The target is Clp, a CRP-like protein from Pseudomonadota. Its binding site is a largely hydrophobic surface formed by an alanine-rich helical stretch near the N-terminus and neighboring strands and loops.

Target sequence: MHALHMLAGATLATIAAAAASARIEQLPRDARIFAQGSLARRACAVVTGSVRIVQTGCDGGQIICCFAARGESFGIAAMFNDARHSGDAIAVQPCTIASWSKAQLLDLIEASPRIAINLIGSVGHCLVESHNRVRELATQRCEQRIAHTLLRLAGQAGRDAAGHRAITIPLRRRDVAETAGTTLHTASRALAAWEKCGLLATCEQQLLIHDMPALVRIAHGDAA

Starting minibinder, 64 residues: SLSLDDFPLNDDGEFQEGGHRLFVIMAVVAGSEGRDSPEYRRYKRLFDEALRRYEEYERRRRRR

Computed backbone of the complex, before any changes:
């Protein structure tokens, strides 16, 4: 079982208070946890499962801003900025989601300031990843961006197994496309080509990376 | 299942691992069966007892 990142290093009394005050929701695949444009009233964390954050533009185009894997928090920055959610939060798979109101979260932080430090770290990591994605969109080909996307997901939600690293978030090829900022057709062709040469495989709902060094080379623009 | 032996009191970091495990189990049980279920109440009682033991440990440590 994975601990919630926001509670790492918190006191036992604080963990108990978080458990007692949390609103718990069990949601099926594709359920919407909150809507783009709604007021951010609650901070959320993934207890089990995973979530994607999807932004829809005025032309109907969609991108995936990020995923929240097991143990990760989401909906945090918008709540503290008195802002509206910039995207839909959607269950990628059946999820158990814990959430707290702003007042509840502030009470937990007062009891254990470590929670605030953990949340700052999470937001900071998201900021760095967003800067990297902007640079990649500005300077790199679609195949490089797809490779970067898979490497980041493998780092965020990967598990090492015999001879491969599994991405534990179930991914459709459309999810890879919308995260990398490319078309489904382009993402599907790249993934199929990499499957054919044994770089990666799909087993059930998991993407397995068999050759991490090759994927790193592709992300850096090196010829295969 | 969890027991009170999952809440060691000899180091701050080790003590918290049992707390994190219990949080996750209680959240899953709350989501599937509700906070009024017998299973949720069992884990809640276990956590409350662990908290009492921790508070007693902290009082003794501060006296030394």
């Amino acid at each position: 079982m994975h601990a919630l990142h926001m509670l790492a290093g918190a006191t036992l009394a604080t963990i108990a208070a978080a458990a007692a005050s949390a609103r718990i929701e069990q949601l099926p695949r594709d359920a919407r946890i909150f809507a783009q444009g709604s007021l951010a009233r609650r901070a959320c964390a993934v207890v089990t499962g995973s979530v994607r954050i999807v932004q829809t533009g005025c032309d109907g185009g969609q991108i995936i801003c990020c995923f929240a894997a097991r143990g990760e928090s989401f909906g945090i920055a918008a709540m503290f900025n008195d802002a509206r959610h910039s995207g839909d939060a959607i269950a990628v798979q059946p999820c158990t989601i814990a959430s707290w109101s702003k007042a509840q979260l502030l009470d937990l932080i007062e009891a254990s300031p470590r929670i605030a430090i953990n949340l700052i770290g999470s937001v900071g990591h998201c900021l760095v990843e967003s800067h990297n994605r902007v640079r990649e969109l500005a300077t790199q080909r679609c195949e490089q961006r797809i490779a970067h996307t898979l490497l980041r997901l493998a780092g965020q939600a990967g598990r090492d197994a015999a001879g491969h690293r599994a991405i534990t978030i179930p991914l459709r090829r459309r999810d890879v496309a919308e995260t990398a900022g490319t078309t489904l057709h382009t993402a599907s062709r790249a993934l199929a080509a990499w499957e054919k040469c044994g770089l990666l495989a799909t087993c059930e709902q998991q993407l397995l990376i068999h050759d991490m060094p090759a994927l790193v080379r592709i992300a850096h623009g090196d010829a295969a | 299942s969890l027991s009170l032996d999952d809440f060691p009191l000899n180091d701050d970091g080790e003590f918290q691992e049992g707390g994190h495990r219990l949080f996750v189990i209680m959240a899953v049980v709350a989501g599937s069966e509700g906070r009024d279920s017998p299973e949720y109440r069992r884990y809640k009682r276990l956590f409350d007892e662990a908290l009492r033991r921790y508070e007693e440990y902290e009082r003794r440590r501060r006296r030394r």

The binder's first helix lays Phe15, His20 and Phe23 against the target's N-terminal region, while its Val24 and Ala27 meet target Val47 on a strand. Binder Arg35 reaches from a loop to hydrogen-bond with the target backbone. From the second helix, binder Phe47, Leu51 and Tyr54 gather around target Leu12.

All structures and outcomes here are model predictions, not experimental results. Each step edits the working design, meaning the best binder so far, and is compared with it.

## Step 1: A50W

Q: Is the A50W variant predicted to bind worse than the starting design?

A: Yes, far worse. Binder Ala50, on the second helix, only grazes target Leu12, and with tryptophan there no reliable bound arrangement emerges. The large, rigid indole may not fit the available space.

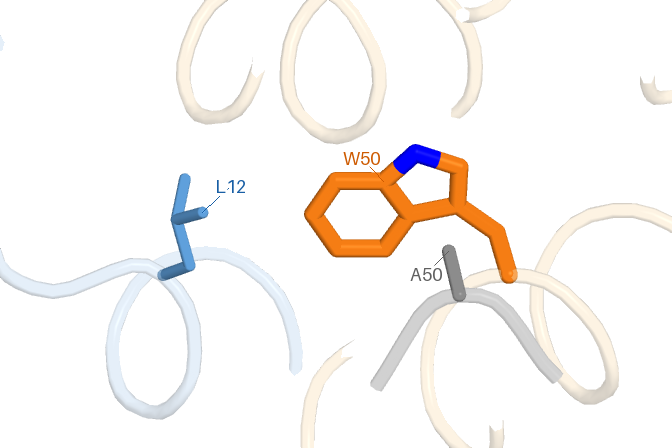
A50W beside target Leu12, with the old side chain gray, the new one orange and target residues blue. Only one of the repeated predictions is pictured each time, with dashes for its possible hydrogen bonds; the discussion ignores those that don't recur across predictions.

## Step 2: G19F, H20W, G31Y

Q: Would G19F, H20W and G31Y strengthen the binder's modelled grip?

A: No, they weaken it greatly. Binder His20 originally rests against target Ala3, Leu7 and Ile15, while the two glycines skim the surface. The variant has no dependable placement. Three bulky rings on the first helix probably crowd the interface, though their effects cannot be separated.

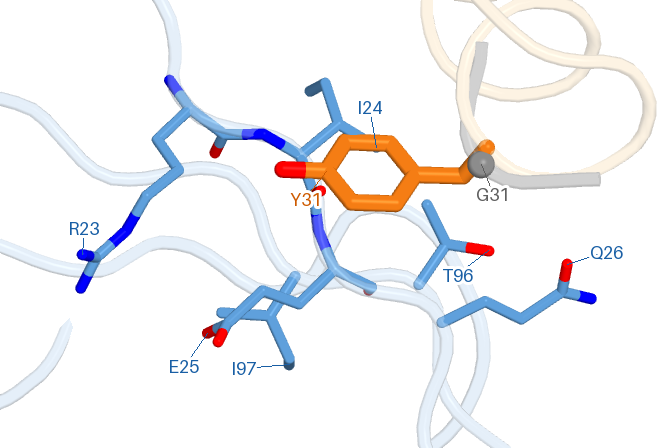
G31Y near target Ile24, Gln26 and Thr96, with the variant overlaid on the earlier design's pose.

## Step 3: G19A, V24W, V29I

Q: Is the variant with G19A, V24W and V29I expected to bind more tightly than the working design?

A: Yes, more tightly. Binder Ala19 nestles against target Leu12 and Ile15, which glycine hardly reached. At binder position 24, valine touched target Met1 and Val47, whereas tryptophan lies against Val47 and Thr48 and hydrogen-bonds to the Val47 backbone. Binder position 29 makes no lasting contact either way, and the backbone of binder Ser32 loses its hydrogen bond to target Gln26.

Better filling at positions 19 and 24 plausibly explains the gain, but no edit is tested alone. All three carry forward.

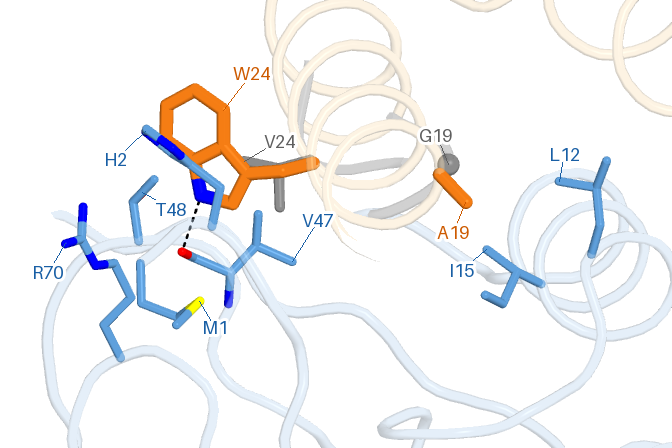
V24W and G19A among target Met1, Leu12, Ile15, Val47 and Thr48.

## Step 4: A27V, R41K, R63A

Q: Do A27V, R41K and R63A make predicted binding worse?

A: Yes, much worse. Binder Ala27 sits against target Val47, while binder Arg41 and Arg63 have no steady target partners. The variant cannot be placed with confidence, and the contacts do not reveal which edit or combination is responsible.

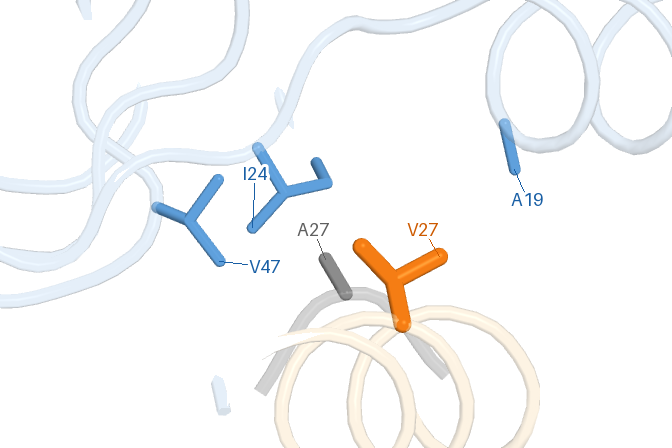
A27V beside target Ala19, Ile24 and Val47.

## Step 5: V28L

Q: Would V28L strengthen the computed hold on the target?

A: No, it weakens it sharply. Binder Val28, on the first helix, brushes target Val47 and Thr48. Leucine leaves the complex uncertain, perhaps because its longer reach crowds the strand where binder Trp24 also rests. A light contact need not mean spare room.

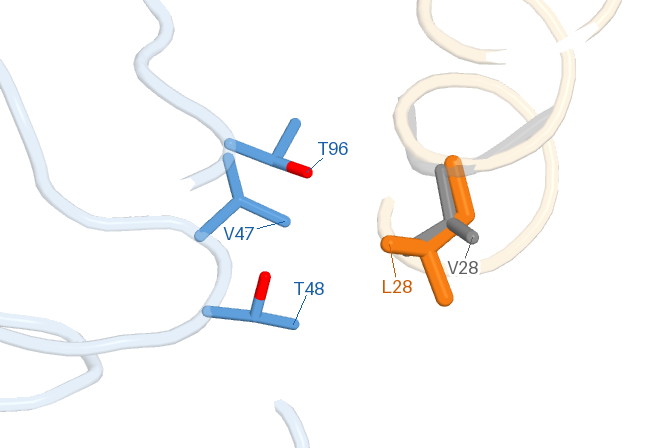
V28L near target Val47, Thr48 and Thr96.

## Step 6: A19G, S32D, R35A

Q: With A19G, S32D and R35A, does the binder hold on more tightly in the prediction?

A: No, far less tightly. The edits remove the methyl group facing target Leu12 and Ile15, put a negative charge near target Gln26, and delete the arginine that hydrogen-bonds to the target backbone at Ala19 and Ala22. No convincing complex results, and any of these changes could contribute.

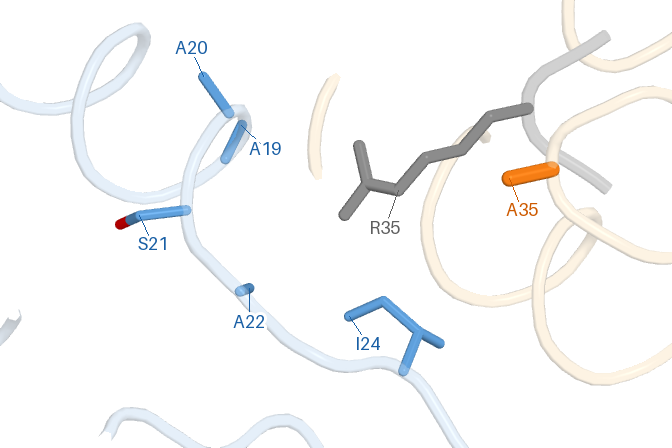
R35A beside target Ala19, Ala20, Ser21 and Ala22.

## Step 7: A27Y, R35A, F47Y

Q: Is the variant carrying A27Y, R35A and F47Y a worse binder as modelled?

A: Yes, by a wide margin, and its position on the target is unresolved. Besides removing binder Arg35, it puts a large ring where alanine met target Val47, and adds a hydroxyl to the ring facing target Leu12, Ile15 and Ala16. Crowding, lost hydrogen bonds and a buried polar group are all possible costs.

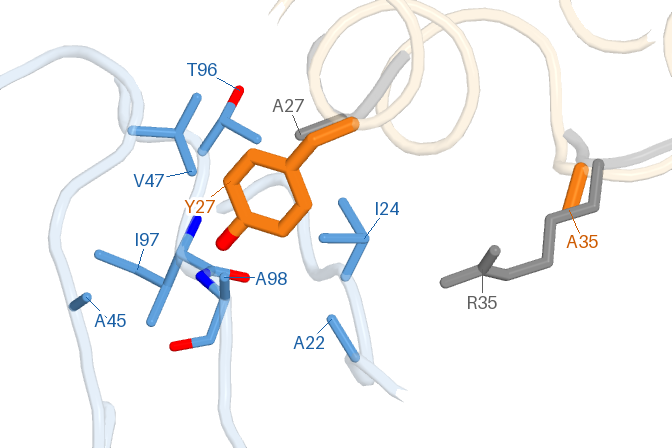
A27Y and R35A near target Ala22, Ile24 and Val47, with the variant overlaid on the earlier design's pose.

## Step 8: Y54E

Q: Would Y54E be expected to strengthen the grip?

A: Yes, predicted binding strengthens. Binder Glu54, on the second helix, touches target Leu12 as tyrosine did, and binder Gln16 gains a contact with that leucine. Glutamate's methylene groups may provide enough packing while its charged tip faces water, although the contacts alone do not settle the cause. Y54E joins the working design.

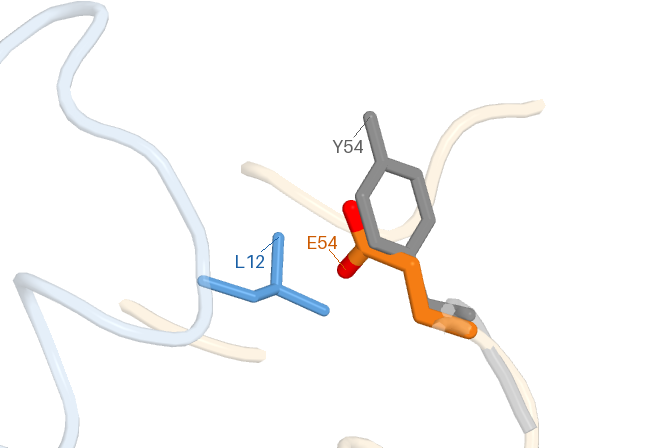
Y54E beside target Leu12.

## Step 9: A19M, F23Y

Q: Do A19M and F23Y give tighter computed binding?

A: No, much looser, with no trustworthy bound structure. Binder Phe23 normally sits among target Ala3, Leu4, Leu7, Ile15, Ala18, Ala19 and Trp100, a nonpolar pocket likely to suit a hydroxyl poorly. Methionine may also overfill the gap between binder position 19 and target Leu12 and Ile15. Either edit could be responsible.

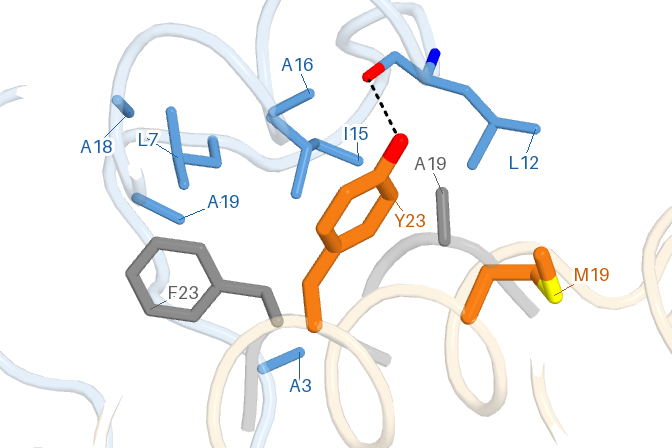
F23Y and A19M among target Leu7, Leu12, Ile15, Ala18 and Ala19.

## Step 10: A19S, S32R

Q: Is predicted binding worse with A19S and S32R?

A: Yes, far worse. Serine brings a hydroxyl to where binder Ala19 meets the hydrophobic target pair Leu12 and Ile15, and arginine adds bulk and charge near target Gln26. The binder loses its well-defined placement, which could reflect either change or both.

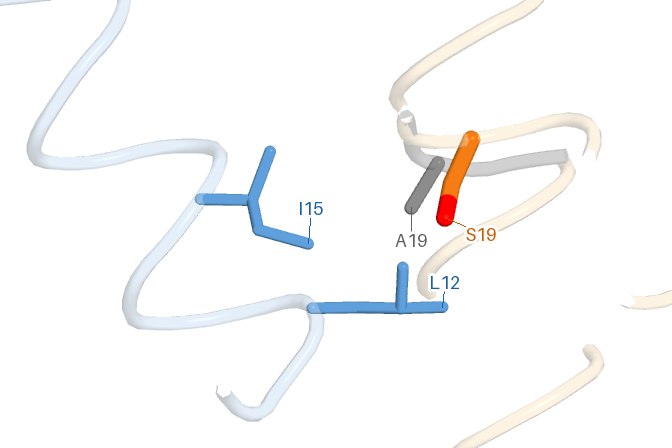
A19S beside target Leu12 and Ile15.

## Step 11: S32A

Q: Would S32A alone firm up the modelled grip?

A: No, it weakens it severely. Binder Ser32, near the end of the first helix, scarcely reaches target Gln26, yet the alanine variant has no reliable docking arrangement. So faint a contact does not explain so large a loss.

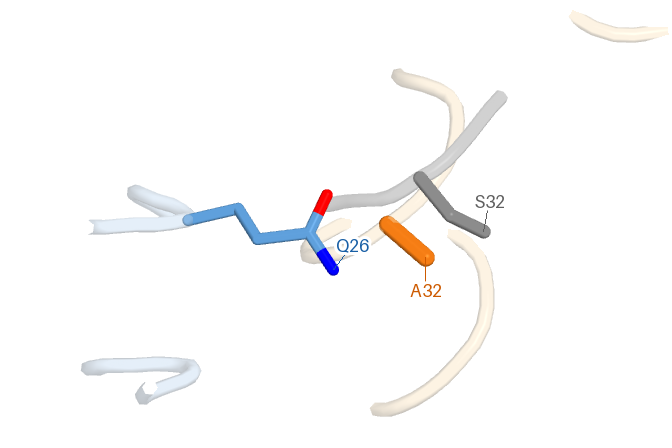
S32A near target Gln26, with the variant overlaid on the earlier design's pose.

## Step 12: A50L, R62A

Q: Is the variant with A50L and R62A predicted to bind more tightly?

A: Yes, more tightly. Binder Leu50 reaches target Leu12, whereas Ala50 in the working design has no steady contact. Binder Gln16 shifts from target Leu12 to Gly9, touching it and hydrogen-bonding to its backbone, and binder Leu51 lets go of target Ala13.

Leucine may fill space that the tryptophan of step 1 could not fit. Binder position 62 stays off the interface, but a contribution from R62A cannot be excluded. Both edits are kept.

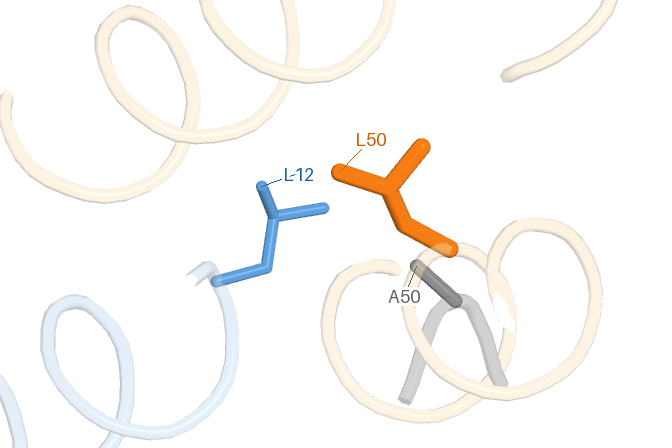
A50L beside target Leu12.

## Step 13: L51N

Q: Is the L51N variant computed to bind worse than the working design?

A: Yes, much worse. Binder Asn51 still touches target Leu12, but a polar amide is probably a poor substitute for leucine against that hydrocarbon surface. Elsewhere, binder His20 loses target His2 and its hydrogen bond to the target Ala3 backbone, and binder Phe23 also parts from Ala3. Binder Trp24 picks up target His2, evidently without compensating.

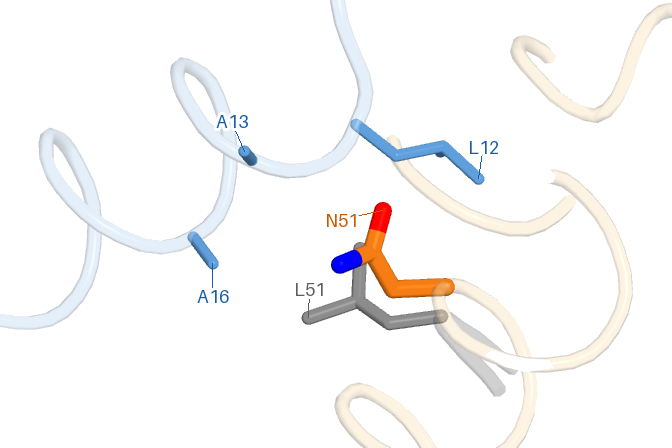
L51N near target Leu12, Ala13 and Ala16.

## Step 14: F15V, H20F, L50D

Q: Would F15V, H20F and L50D strengthen predicted binding?

A: No, they weaken it greatly, leaving no credible complex. Two binder side chains against target Leu12 change, one shrinking and the other becoming charged. Phenylalanine also lacks the ring nitrogens of binder His20, a residue that hydrogen-bonds to the target Ala3 backbone. Each change is a plausible liability, but none is isolated.

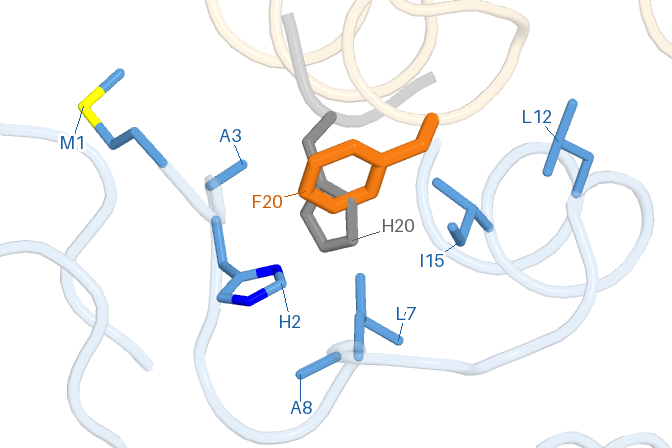
H20F near target His2, Ala3, Leu7 and Ile15, with the variant overlaid on the earlier design's pose.

## Step 15: A27V

Q: Does A27V by itself make the modelled complex tighter?

A: No, it is about as tight. Binder Val27 keeps target Val47 and adds target Ala19 and Ile24, while binder Phe47 gains target Leu12. However, binder His20 and Phe23 lose the same N-terminal contacts as in step 13, so gains and losses may cancel.

The edit is not kept. Its tolerance here suggests that the loss in step 4 depends on the accompanying edits or the earlier working design.

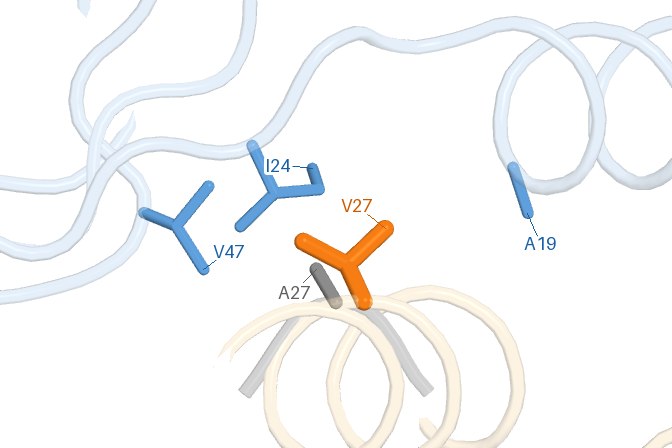
A27V among target Ala19, Ile24 and Val47.

## Step 16: S32A

Q: On the current working design, is S32A predicted to make binding worse?

A: No, the two are comparable. Alanine, like serine, only grazes target Gln26. The working design has gained A50L and R62A since step 11, so tolerance may depend on the rest of the binder, though the local contacts do not explain the difference. Binder Ser32 stays.

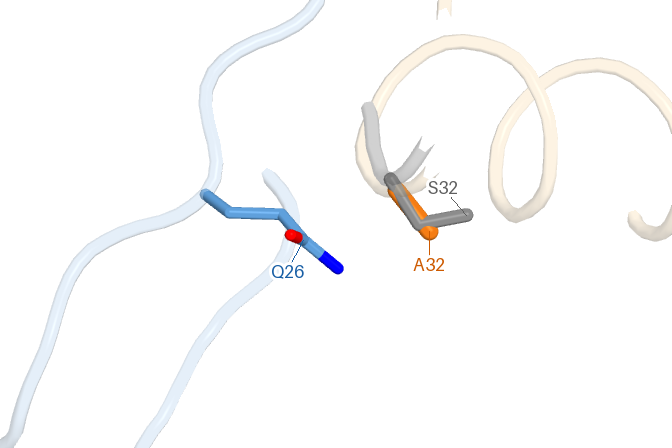
S32A beside target Gln26.

## Step 17: A27V, L46M

Q: Would A27V paired with L46M strengthen the expected grip?

A: No, it stays roughly where it was. Binder Val27 again spans target Ala19, Ile24 and Val47, and the same contacts with target His2 and Ala3 disappear. Neither leucine nor methionine at binder position 46, on the second helix, steadily engages the target. Neither edit carries forward.

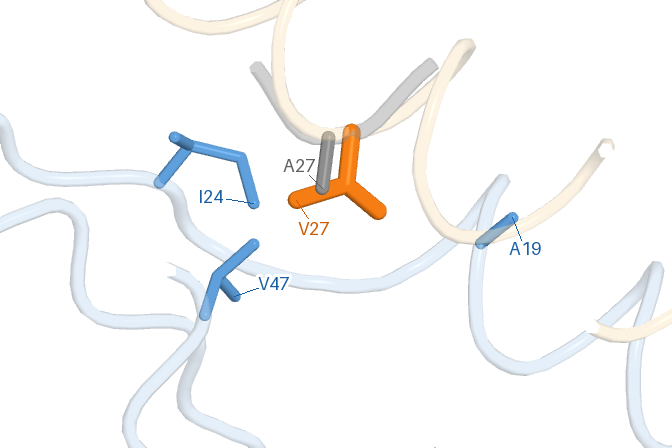
A27V with target Ala19, Ile24 and Val47.

## Step 18: S32L

Q: Is the S32L variant predicted to bind more tightly than the working design?

A: No, far less tightly. Leucine replaces a small polar side chain on the fringe of the interface, near target Gln26, and the bound arrangement becomes uncertain. Bulk may be unwelcome here, but size cannot be the whole explanation, given the loss with alanine in step 11.

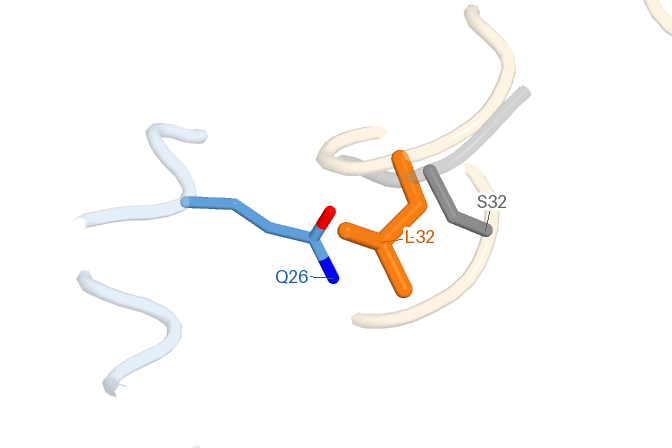
S32L near target Gln26, with the variant overlaid on the earlier design's pose.

## The resulting design

The best design overall comes from step 12. It carries G19A, V24W, V29I, A50L, Y54E and R62A, and is predicted to bind far better than the start, with a confidently modelled interface.

Final sequence: SLSLDDFPLNDDGEFQEGAHRLFWIMAVIAGSEGRDSPEYRRYKRLFDELLRREEEYERRRARR

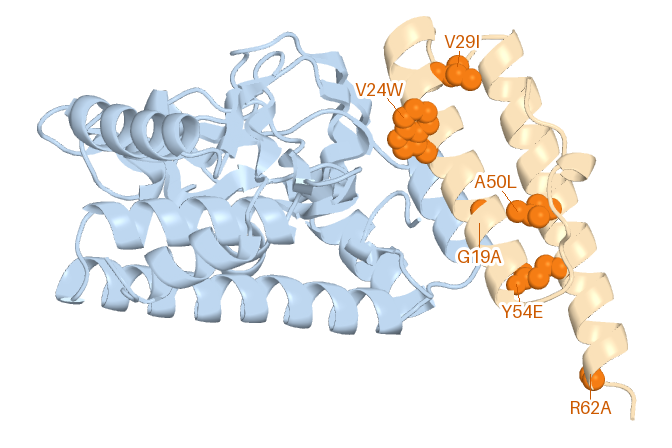
The whole final complex, with the target pale blue, the binder pale orange and side chains that differ from the start as orange spheres.

## What this target wants

The predictions favor a mostly hydrophobic collar around target Leu12, built from binder Phe15, Ala19, Leu50 and Leu51, with glutamate preferred over tyrosine at position 54. Binder Phe47 covers nearby target Ile15 and Ala16, and binder Phe23 fills the nonpolar pocket that includes target Trp100. Along the strands, the favored design sets a large Trp24 against target Val47, Thr48 and Arg70, while small side chains suffice at binder positions 27 and 30.

The modelled hydrogen bonds call for side chains able to pair with the target's backbone. Binder Gln16 bonds to target Gly9 and Ala10, binder His20 to target Ala3, binder Trp24 to target Val47, and binder Arg35 to target Ala19, Ala20 and Ala22.

On the binder, single edits argue against tryptophan at 50, asparagine at 51 and leucine at 28 or 32, with serine the safest choice at 32. Combined edits suggest, less conclusively, keeping Ala19, His20, Phe23 and Arg35, and avoiding a large ring at 27 or a charge at 50. Overall, the predictions favor nonpolar side chains sized to their gaps, with the hydrogen bonds to the target backbone left intact.